# Changes to a nanobody designed against trehalose-phosphatase

Target, a gammaproteobacterial trehalose-phosphatase (possibly a single domain): TALRDEIAAELTSALEALPGCEMESKEMAFALNYRQAPQQQSAVLELAQRIVQRYQLLALQLGKCVVEIKPRGVNKGEEITAFMQEAPFA

Starting nanobody: QVQLAETGGGLVQPGGARTLSCAASESLDNLVRAGWYRQAPGKPRELVAEIKSDGTTKYGDSLKGRFTISRDNAANTVNLQMNNLAPEDTALYYCNALFREDGEMFAYWGQGTQVTVSS

Predicted structure:
Amino acid sequence: TALRDEIAAELTSALEALPGCEMESKEMAFALNYRQAPQQQSAVLELAQRIVQRYQLLALQLGKCVVEIKPRGVNKGEEITAFMQEAPFA
Amino acid sequence: QVQLAETGGGLVQPGGARTLSCAASESLDNLVRAGWYRQAPGKPRELVAEIKSDGTTKYGDSLKGRFTISRDNAANTVNLQMNNLAPEDTALYYCNALFREDGEMFAYWGQGTQVTVSS
Repeated sequence: TALRDEIAAELTSALEALPGCEMESKEMAFALNYRQAPQQQSAVLELAQRIVQRYQLLALQLGKCVVEIKPRGVNKGEEITAFMQEAPFA
Repeated sequence: QVQLAETGGGLVQPGGARTLSCAASESLDNLVRAGWYRQAPGKPRELVAEIKSDGTTKYGDSLKGRFTISRDNAANTVNLQMNNLAPEDTALYYCNALFREDGEMFAYWGQGTQVTVSS
């Protein structure tokens, strides 16, 4: 979707300032991997938190050296189009 | 599912003070960070104040030390003390909070409370 593309571009741009961190655009998530740069953990987490703050129908999933940005309820076996959600401030 | 309710808005005279309160429907034990934001007509939303779970605070650049954010775990509230209010502070004030739940983090926004400083 256009919103998903916009978020992906924002993450790609932000990660240019964080050497060693990679973004993977999955079908229903963005994964921010910092395994090659563990010192970037706080910066990656801060970036992901700002995204979900802006897009309240998204959530973060924390993993080992990775933070996933995903729609709320993805792990409940239901596909939703959260990236098309109305923002409370739009 | 956390709900946030803002109170404390209203009309205030220049130089006056106000305390805004953001009541969470659940305990703040799992709070990662919370903050107050504001948006005046025709302007982008801006950070007013933020408090993290470790007590670290951050304030918007233009507030000149007039605002103080705090949290009250017993009351499940995140509060914004505003002093020496001016017409430029007129805005819709929103509470935002990020909570940790079972390995996930979720952000929540309140509906906003209007603060109007008479000119």

Numbering runs sequentially along each chain, not by an antibody scheme. All structures and binding changes below were computed, and none was observed experimentally.

The site comprised a target helix carrying L45, E46, Q49, R50, V52 and Q53, a neighbouring strand from A59 to L62, and nearby Q56, K70 and R72. The nanobody's CDR3 ran along that strand, with G103 and M105 hydrogen-bonding backbone to backbone with target L62 and L60. Binder Y37, N96 and W109 gathered around target Q53, while binder R33 and E104 formed salt bridges with target E46 and K70. This design was the first lead.

## K52R + F106I + Y108F

K52R + F106I + Y108F ranked level with the start, which remained the lead. In CDR2, R52 gained a salt bridge to target E46 but also approached the like-charged target R50, so the effects may have cancelled. Binder I106 kept target R72 and let go of A59, while position 108 only grazed R72 with either ring. Binder G103 lost its backbone hydrogen bonds.

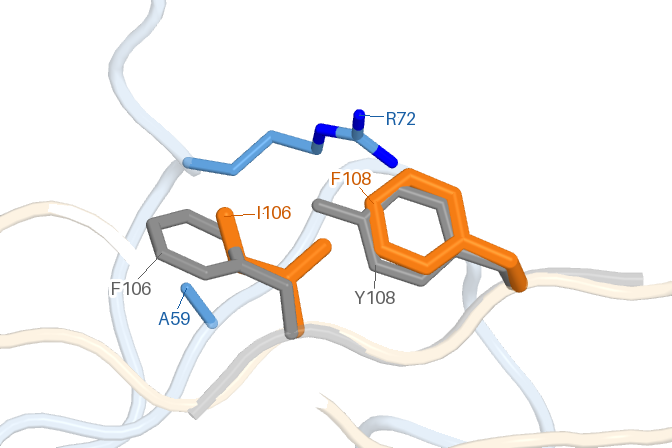
F106I and Y108F near target A59 and R72, with old side chains in gray, new ones in orange and target residues in blue. Only one of the repeated predictions is pictured each time, with dashes for its possible hydrogen bonds; the text counts only contacts that most of the models share.

## N96E + L98S

The predicted effect of N96E + L98S was strongly negative, and no reliable pose emerged. These CDR3 positions had held the target helix, N96 hydrogen-bonding to Q53 and L98 resting on Q49. Adding a charge and removing a hydrophobic side chain could each have disturbed that fit.

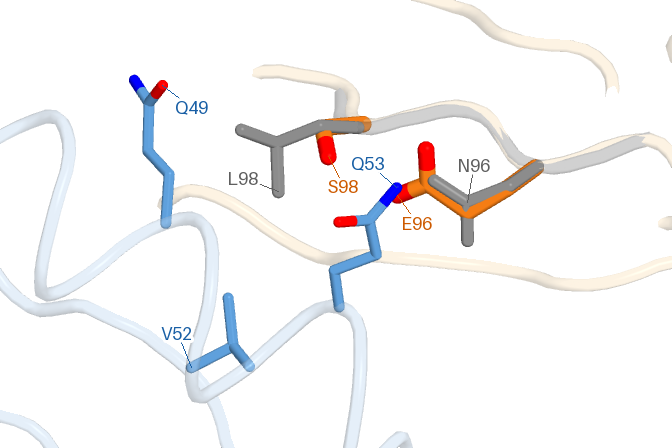
N96E and L98S laid onto the lead's pose, by target Q49, V52 and Q53.

## R33N + F106I

R33N + F106I left the ranking essentially unchanged and was not kept. Shortening this CDR1 residue removed its salt bridge to target E46 and hydrogen bond to Q49. I106 again lost target A59, and G103 its backbone bonds, while binder E104 reached A59 and the backbone of target G73. The R33 salt bridge therefore seemed dispensable.

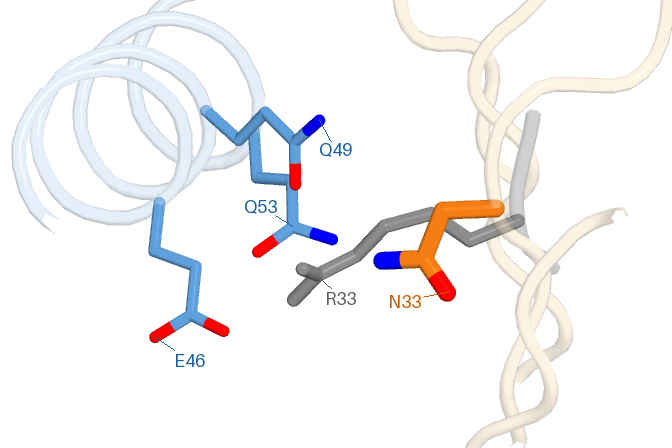
R33N beside target E46, Q49 and Q53.

## V32P + G103R + E104K

V32P + G103R + E104K ranked far lower, without a dependable pose. Binder E104 had paired with target K70, so lysine there, with arginine next door, plausibly replaced attraction with repulsion. V32 had hardly met target Q49, although proline could have reshaped CDR1.

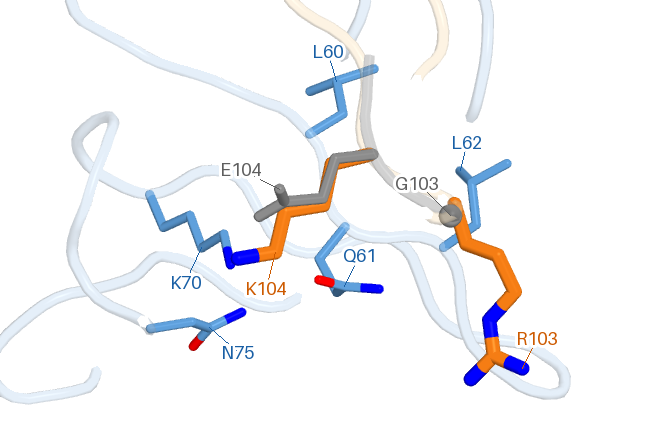
E104K and G103R laid onto the lead's pose, near target Q61, L62 and K70.

## L98Y + A107I

By the score, L98Y + A107I was greatly inferior, and its placement was uncertain. Binder L98 had lain against target Q49, and A107 against V52 while its backbone bonded to R72. Enlarging both may have crowded CDR3 off the helix.

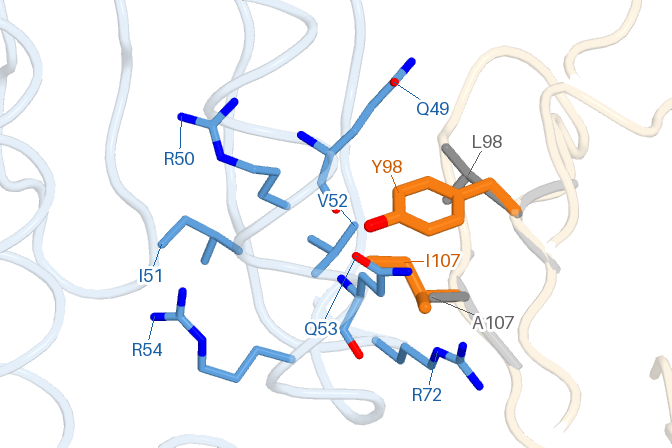
A107I and L98Y laid onto the lead's pose, by target Q49, V52, Q53 and R72.

## L98S + G103P

L98S + G103P fell far below the current lead and could not be placed confidently. Serine offers little to replace leucine's packing on target Q49. Proline restricts the backbone and lacks an amide hydrogen, probably a poor match where G103 had bonded to target Q61 and L62.

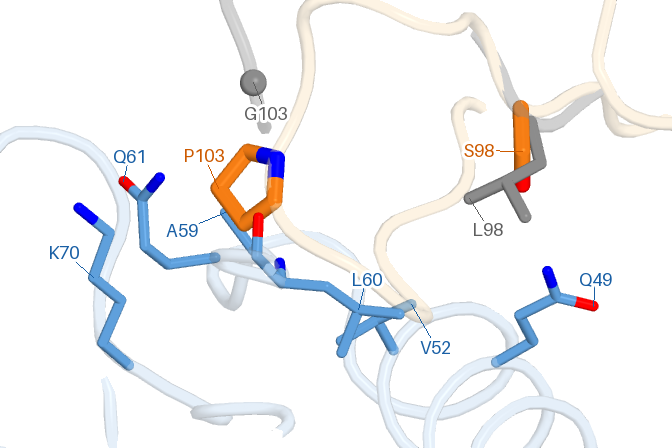
G103P and L98S laid onto the lead's pose, near target Q49, L60 and Q61.

## M105F + Y108F

For M105F + Y108F, the predicted effect was large and negative, with no settled pose. Binder M105 had nestled among target L45, Q49 and L60, where a rigid ring may fit less well than a flexible chain. Y108F had already appeared in a neutral variant, making M105F the likelier cause.

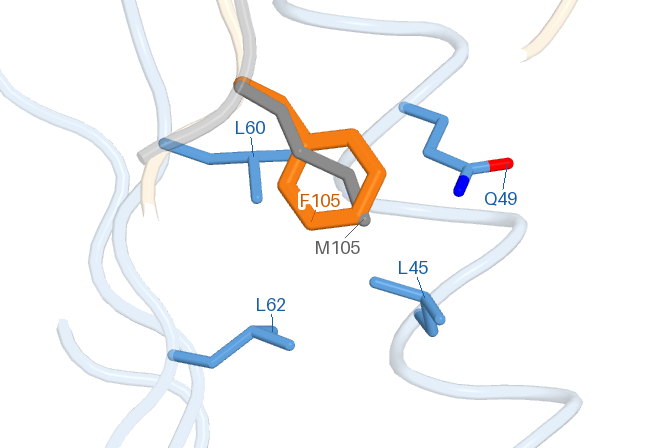
M105F among target L45, Q49, L60 and L62.

## R33F + F106H

R33F + F106H ranked higher and became the current lead. Binder F33 traded arginine's polar contacts for packing on target Q49. H106 still lay against target A59 and R72 and added a hydrogen bond to R72. Binder E104 picked up target A59 and G73, while G103 lost its backbone bonds. Either change could have supplied the gain.

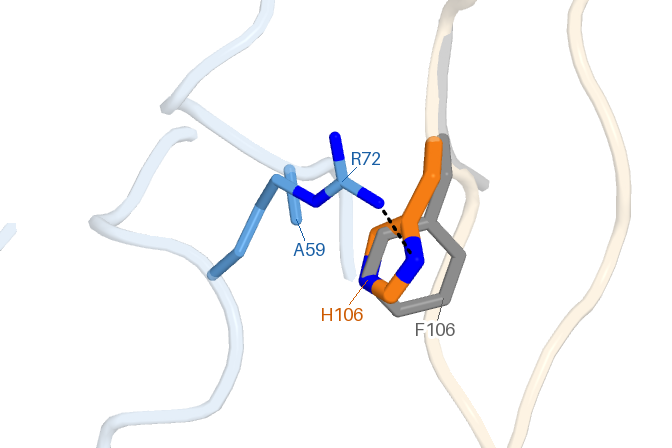
F106H against target A59 and R72.

## N96S + G103D

The predicted effect of N96S + G103D was positive, and both changes were carried forward. Binder D103 hydrogen-bonded to target Q61 and restored the backbone pairing with L62, which may have secured CDR3 along the strand. The smaller S96 kept its hydrogen bond to target Q53 but no longer packed there, while binder F33 and A107 now did.

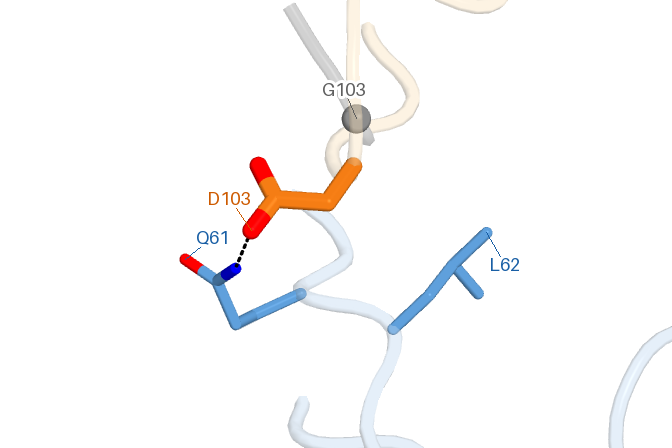
G103D by target Q61 and L62, with the old binder laid onto the new pose.

## L98K + M105F + A107E

L98K + M105F + A107E ranked much lower than this lead, and no trustworthy pose was found. Two charges replaced nonpolar side chains that had rested on target Q49 and Q53, and the ring returned at binder position 105. Any of the three might have spoiled the packing.

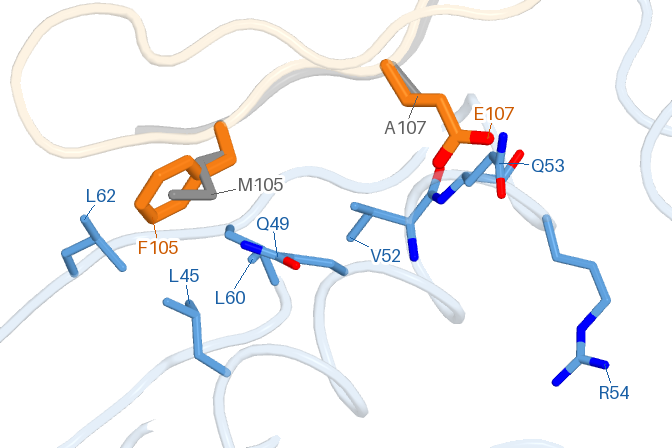
M105F and A107E laid onto the lead's pose, near target L45, Q49, Q53 and L60.

## F33V + E104M

F33V + E104M was markedly inferior by the score. Valine only brushed target Q49 and Q53, which the ring had covered. Binder M104 packed on target L60 and Q61 but could not keep the salt bridge to K70, and binder S96 lost its bond to Q53. The loss may thus reflect weakening at both helix and strand.

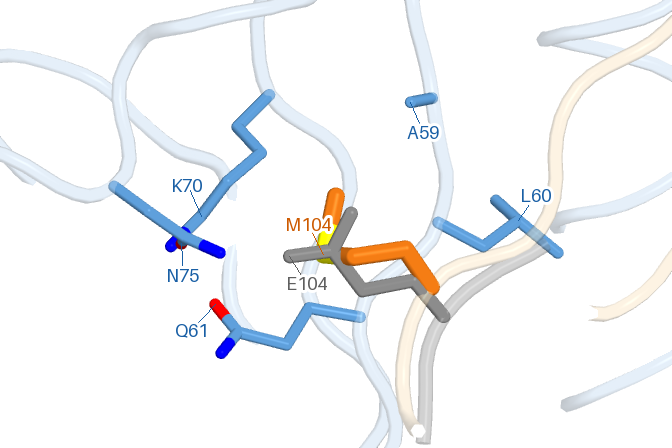
E104M near target L60, Q61 and K70.

## F33L + D103G + H106F

The ranking dropped sharply with F33L + D103G + H106F, and the pose became uncertain. Binder G103 and F106 had both worked in the starting design, so suspicion fell on losing the F33 ring from target Q49 and Q53, perhaps worsened by the small S96 alongside.

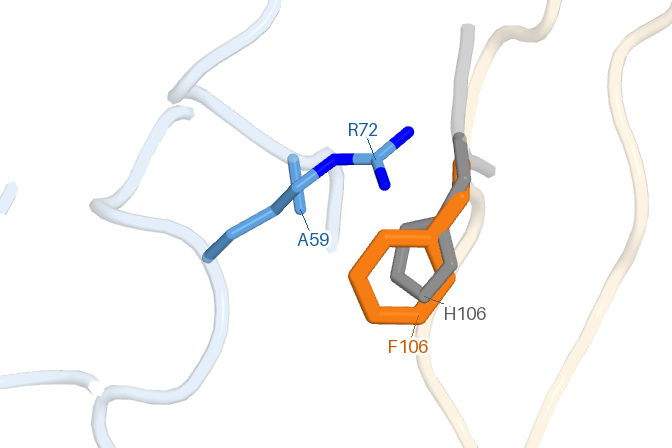
H106F beside target A59 and R72.

## V32Q + F33L + M105L

V32Q + F33L + M105L had a strongly negative predicted effect. Binder Q32 made no lasting contact, and L33 scarcely reached target Q49. L105 retained packing and backbone pairing with target L60 but lost L45 and Q49. Both leucines apparently fell short of the helix.

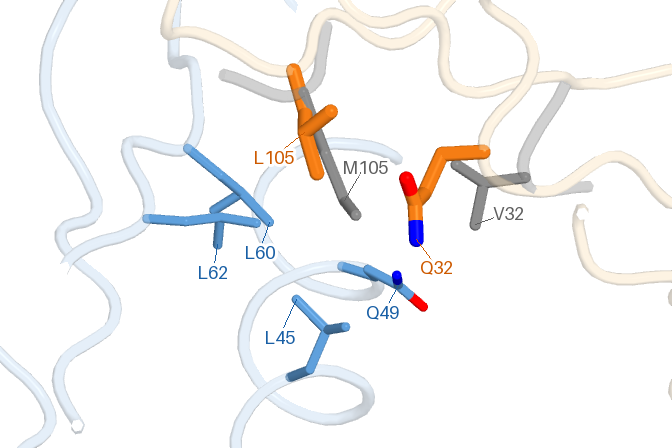
M105L and V32Q with target L45, Q49, L60 and L62.

## D103N + A107G

D103N + A107G ranked about even with the current lead and was set aside. Binder N103 lost the hydrogen bonds to target Q61 and L62. G107 gave up packing on target Q53 but kept its backbone bond to R72. Binder L98 gained contact with target V52 and Q53, possibly compensating.

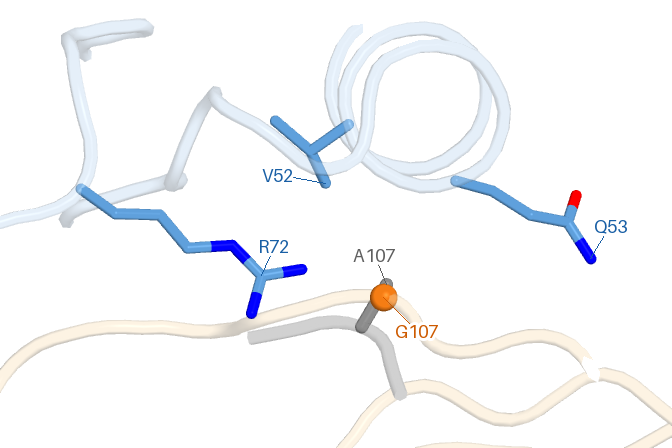
A107G near target V52, Q53 and R72.

## L98V + Y108W

By the score, L98V + Y108W was far inferior. The shorter V98 left target Q49 and only skimmed Q53, whereas W108 packed on target R72 as tyrosine had. The contacts pointed to the lost leucine, though neither change was tested alone.

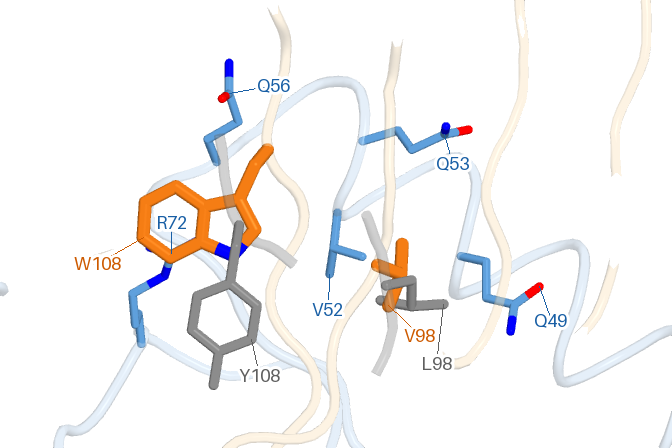
Y108W and L98V with target Q49, Q53 and R72.

## K58V + S96N + H106F

K58V + S96N + H106F ranked higher and took over as the current lead. In CDR2, V58 made no steady contact but removed a positive charge near target R50, plausibly easing repulsion. The restored N96 both bonded to and packed on target Q53, and F106 covered A59 and R72 as histidine had. Binder K52 gained a salt bridge to target E46, though it also neared R50. The credit could not be divided.

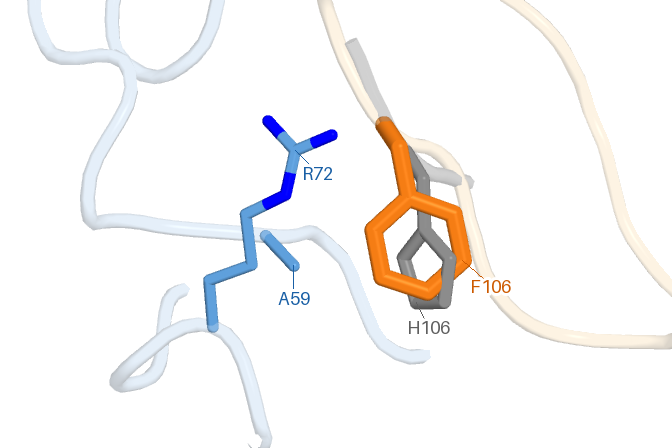
H106F against target A59 and R72.

## T56S + D103N

The predicted effect of T56S + D103N was neutral, so the lead stood. Binder position 56 stayed clear of the target with either residue. N103 lost the hydrogen bond to target Q61 but kept the backbone pairing with L62, suggesting that aspartate's charge was not essential.

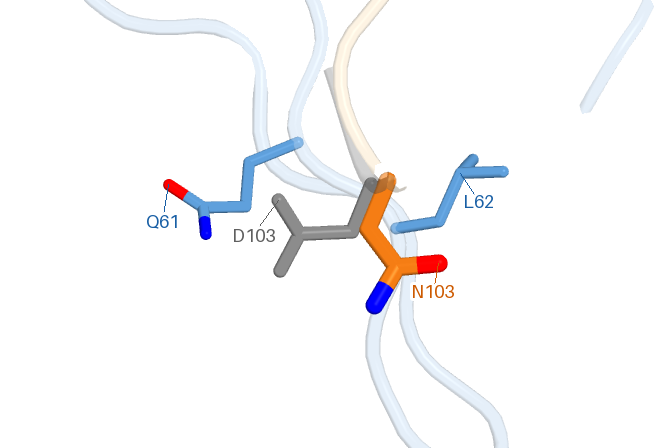
D103N beside target Q61 and L62.

## F33K + V58K + D103G

F33K + V58K + D103G ranked far lower. Binder K33 bonded to and packed on target Q49 but lost the ring's contacts with R50 and Q53. Binder E50 lost its salt bridge to target R50, and binder Q1 left target E78. K58 made no steady contact and G103 kept backbone bonds to the strand, so the damage seemed to lie mainly at the helix.

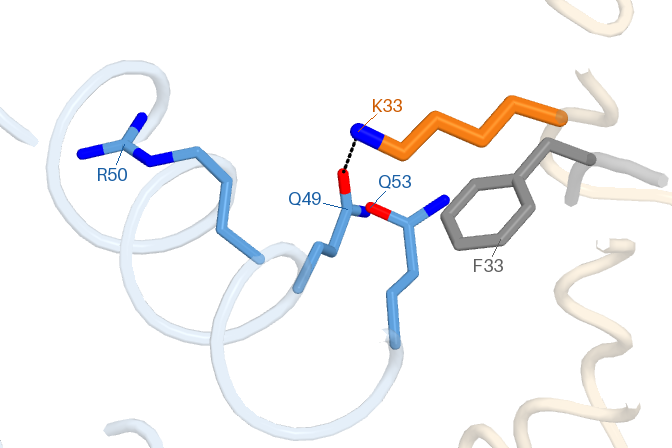
F33K facing target Q49, R50 and Q53.

## N96E + M105R

N96E + M105R was much inferior by the score and yielded no convincing pose. It put one charge at the contact with target Q53 and another into the largely hydrophobic patch of target L45 and L60. Both would probably be costly to bury.

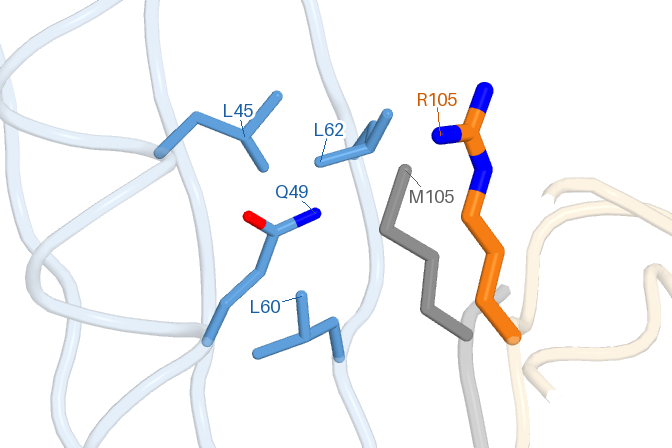
M105R among target L45, Q49, L60 and L62.

## The final design

The best design came from K58V + S96N + H106F: QVQLAETGGGLVQPGGARTLSCAASESLDNLVFAGWYRQAPGKPRELVAEIKSDGTTVYGDSLKGRFTISRDNAANTVNLQMNNLAPEDTALYYCNALFREDDEMFAYWGQGTQVTVSS

It ranked far higher than the start and had a confidently predicted interface. Positions 96 and 106 had reverted, leaving R33F + K58V + G103D as the net changes.

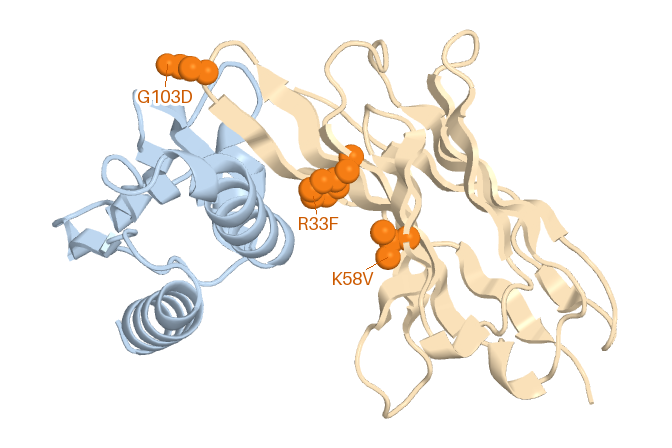
The final complex, with the target in pale blue, the binder in pale orange and side chains that differ from the start as orange spheres.

## What this target wants from a binder

The predictions favor close, uncharged packing on the target helix. That means phenylalanine at binder 33 over target Q49, R50 and Q53, leucine at 98 on Q49, and methionine at 105 spanning L45, Q49 and L60. Every variant that replaced L98 or M105 ranked far lower, although each carried other changes. Target Q53 is best served by a neutral hydrogen-bonding partner at binder 96, asparagine or serine, supported by framework Y37 and W109.

Along the strand, the predictions favor backbone pairing from binder 103 and 105 to target L62 and L60, with aspartate or asparagine at 103 and glutamate at 104 facing target K70. Binder 107 should stay small, while 106 accepts phenylalanine, histidine or isoleucine against target R72. In CDR2, binder E50 and K52 complement target R50 and E46, and a neutral residue at 58 may help.

The predictions argue against charges at binder 96, 98, 105 or 107, positive residues at 103 and 104, proline at 103, and trading the ring at 33 for valine, leucine or lysine.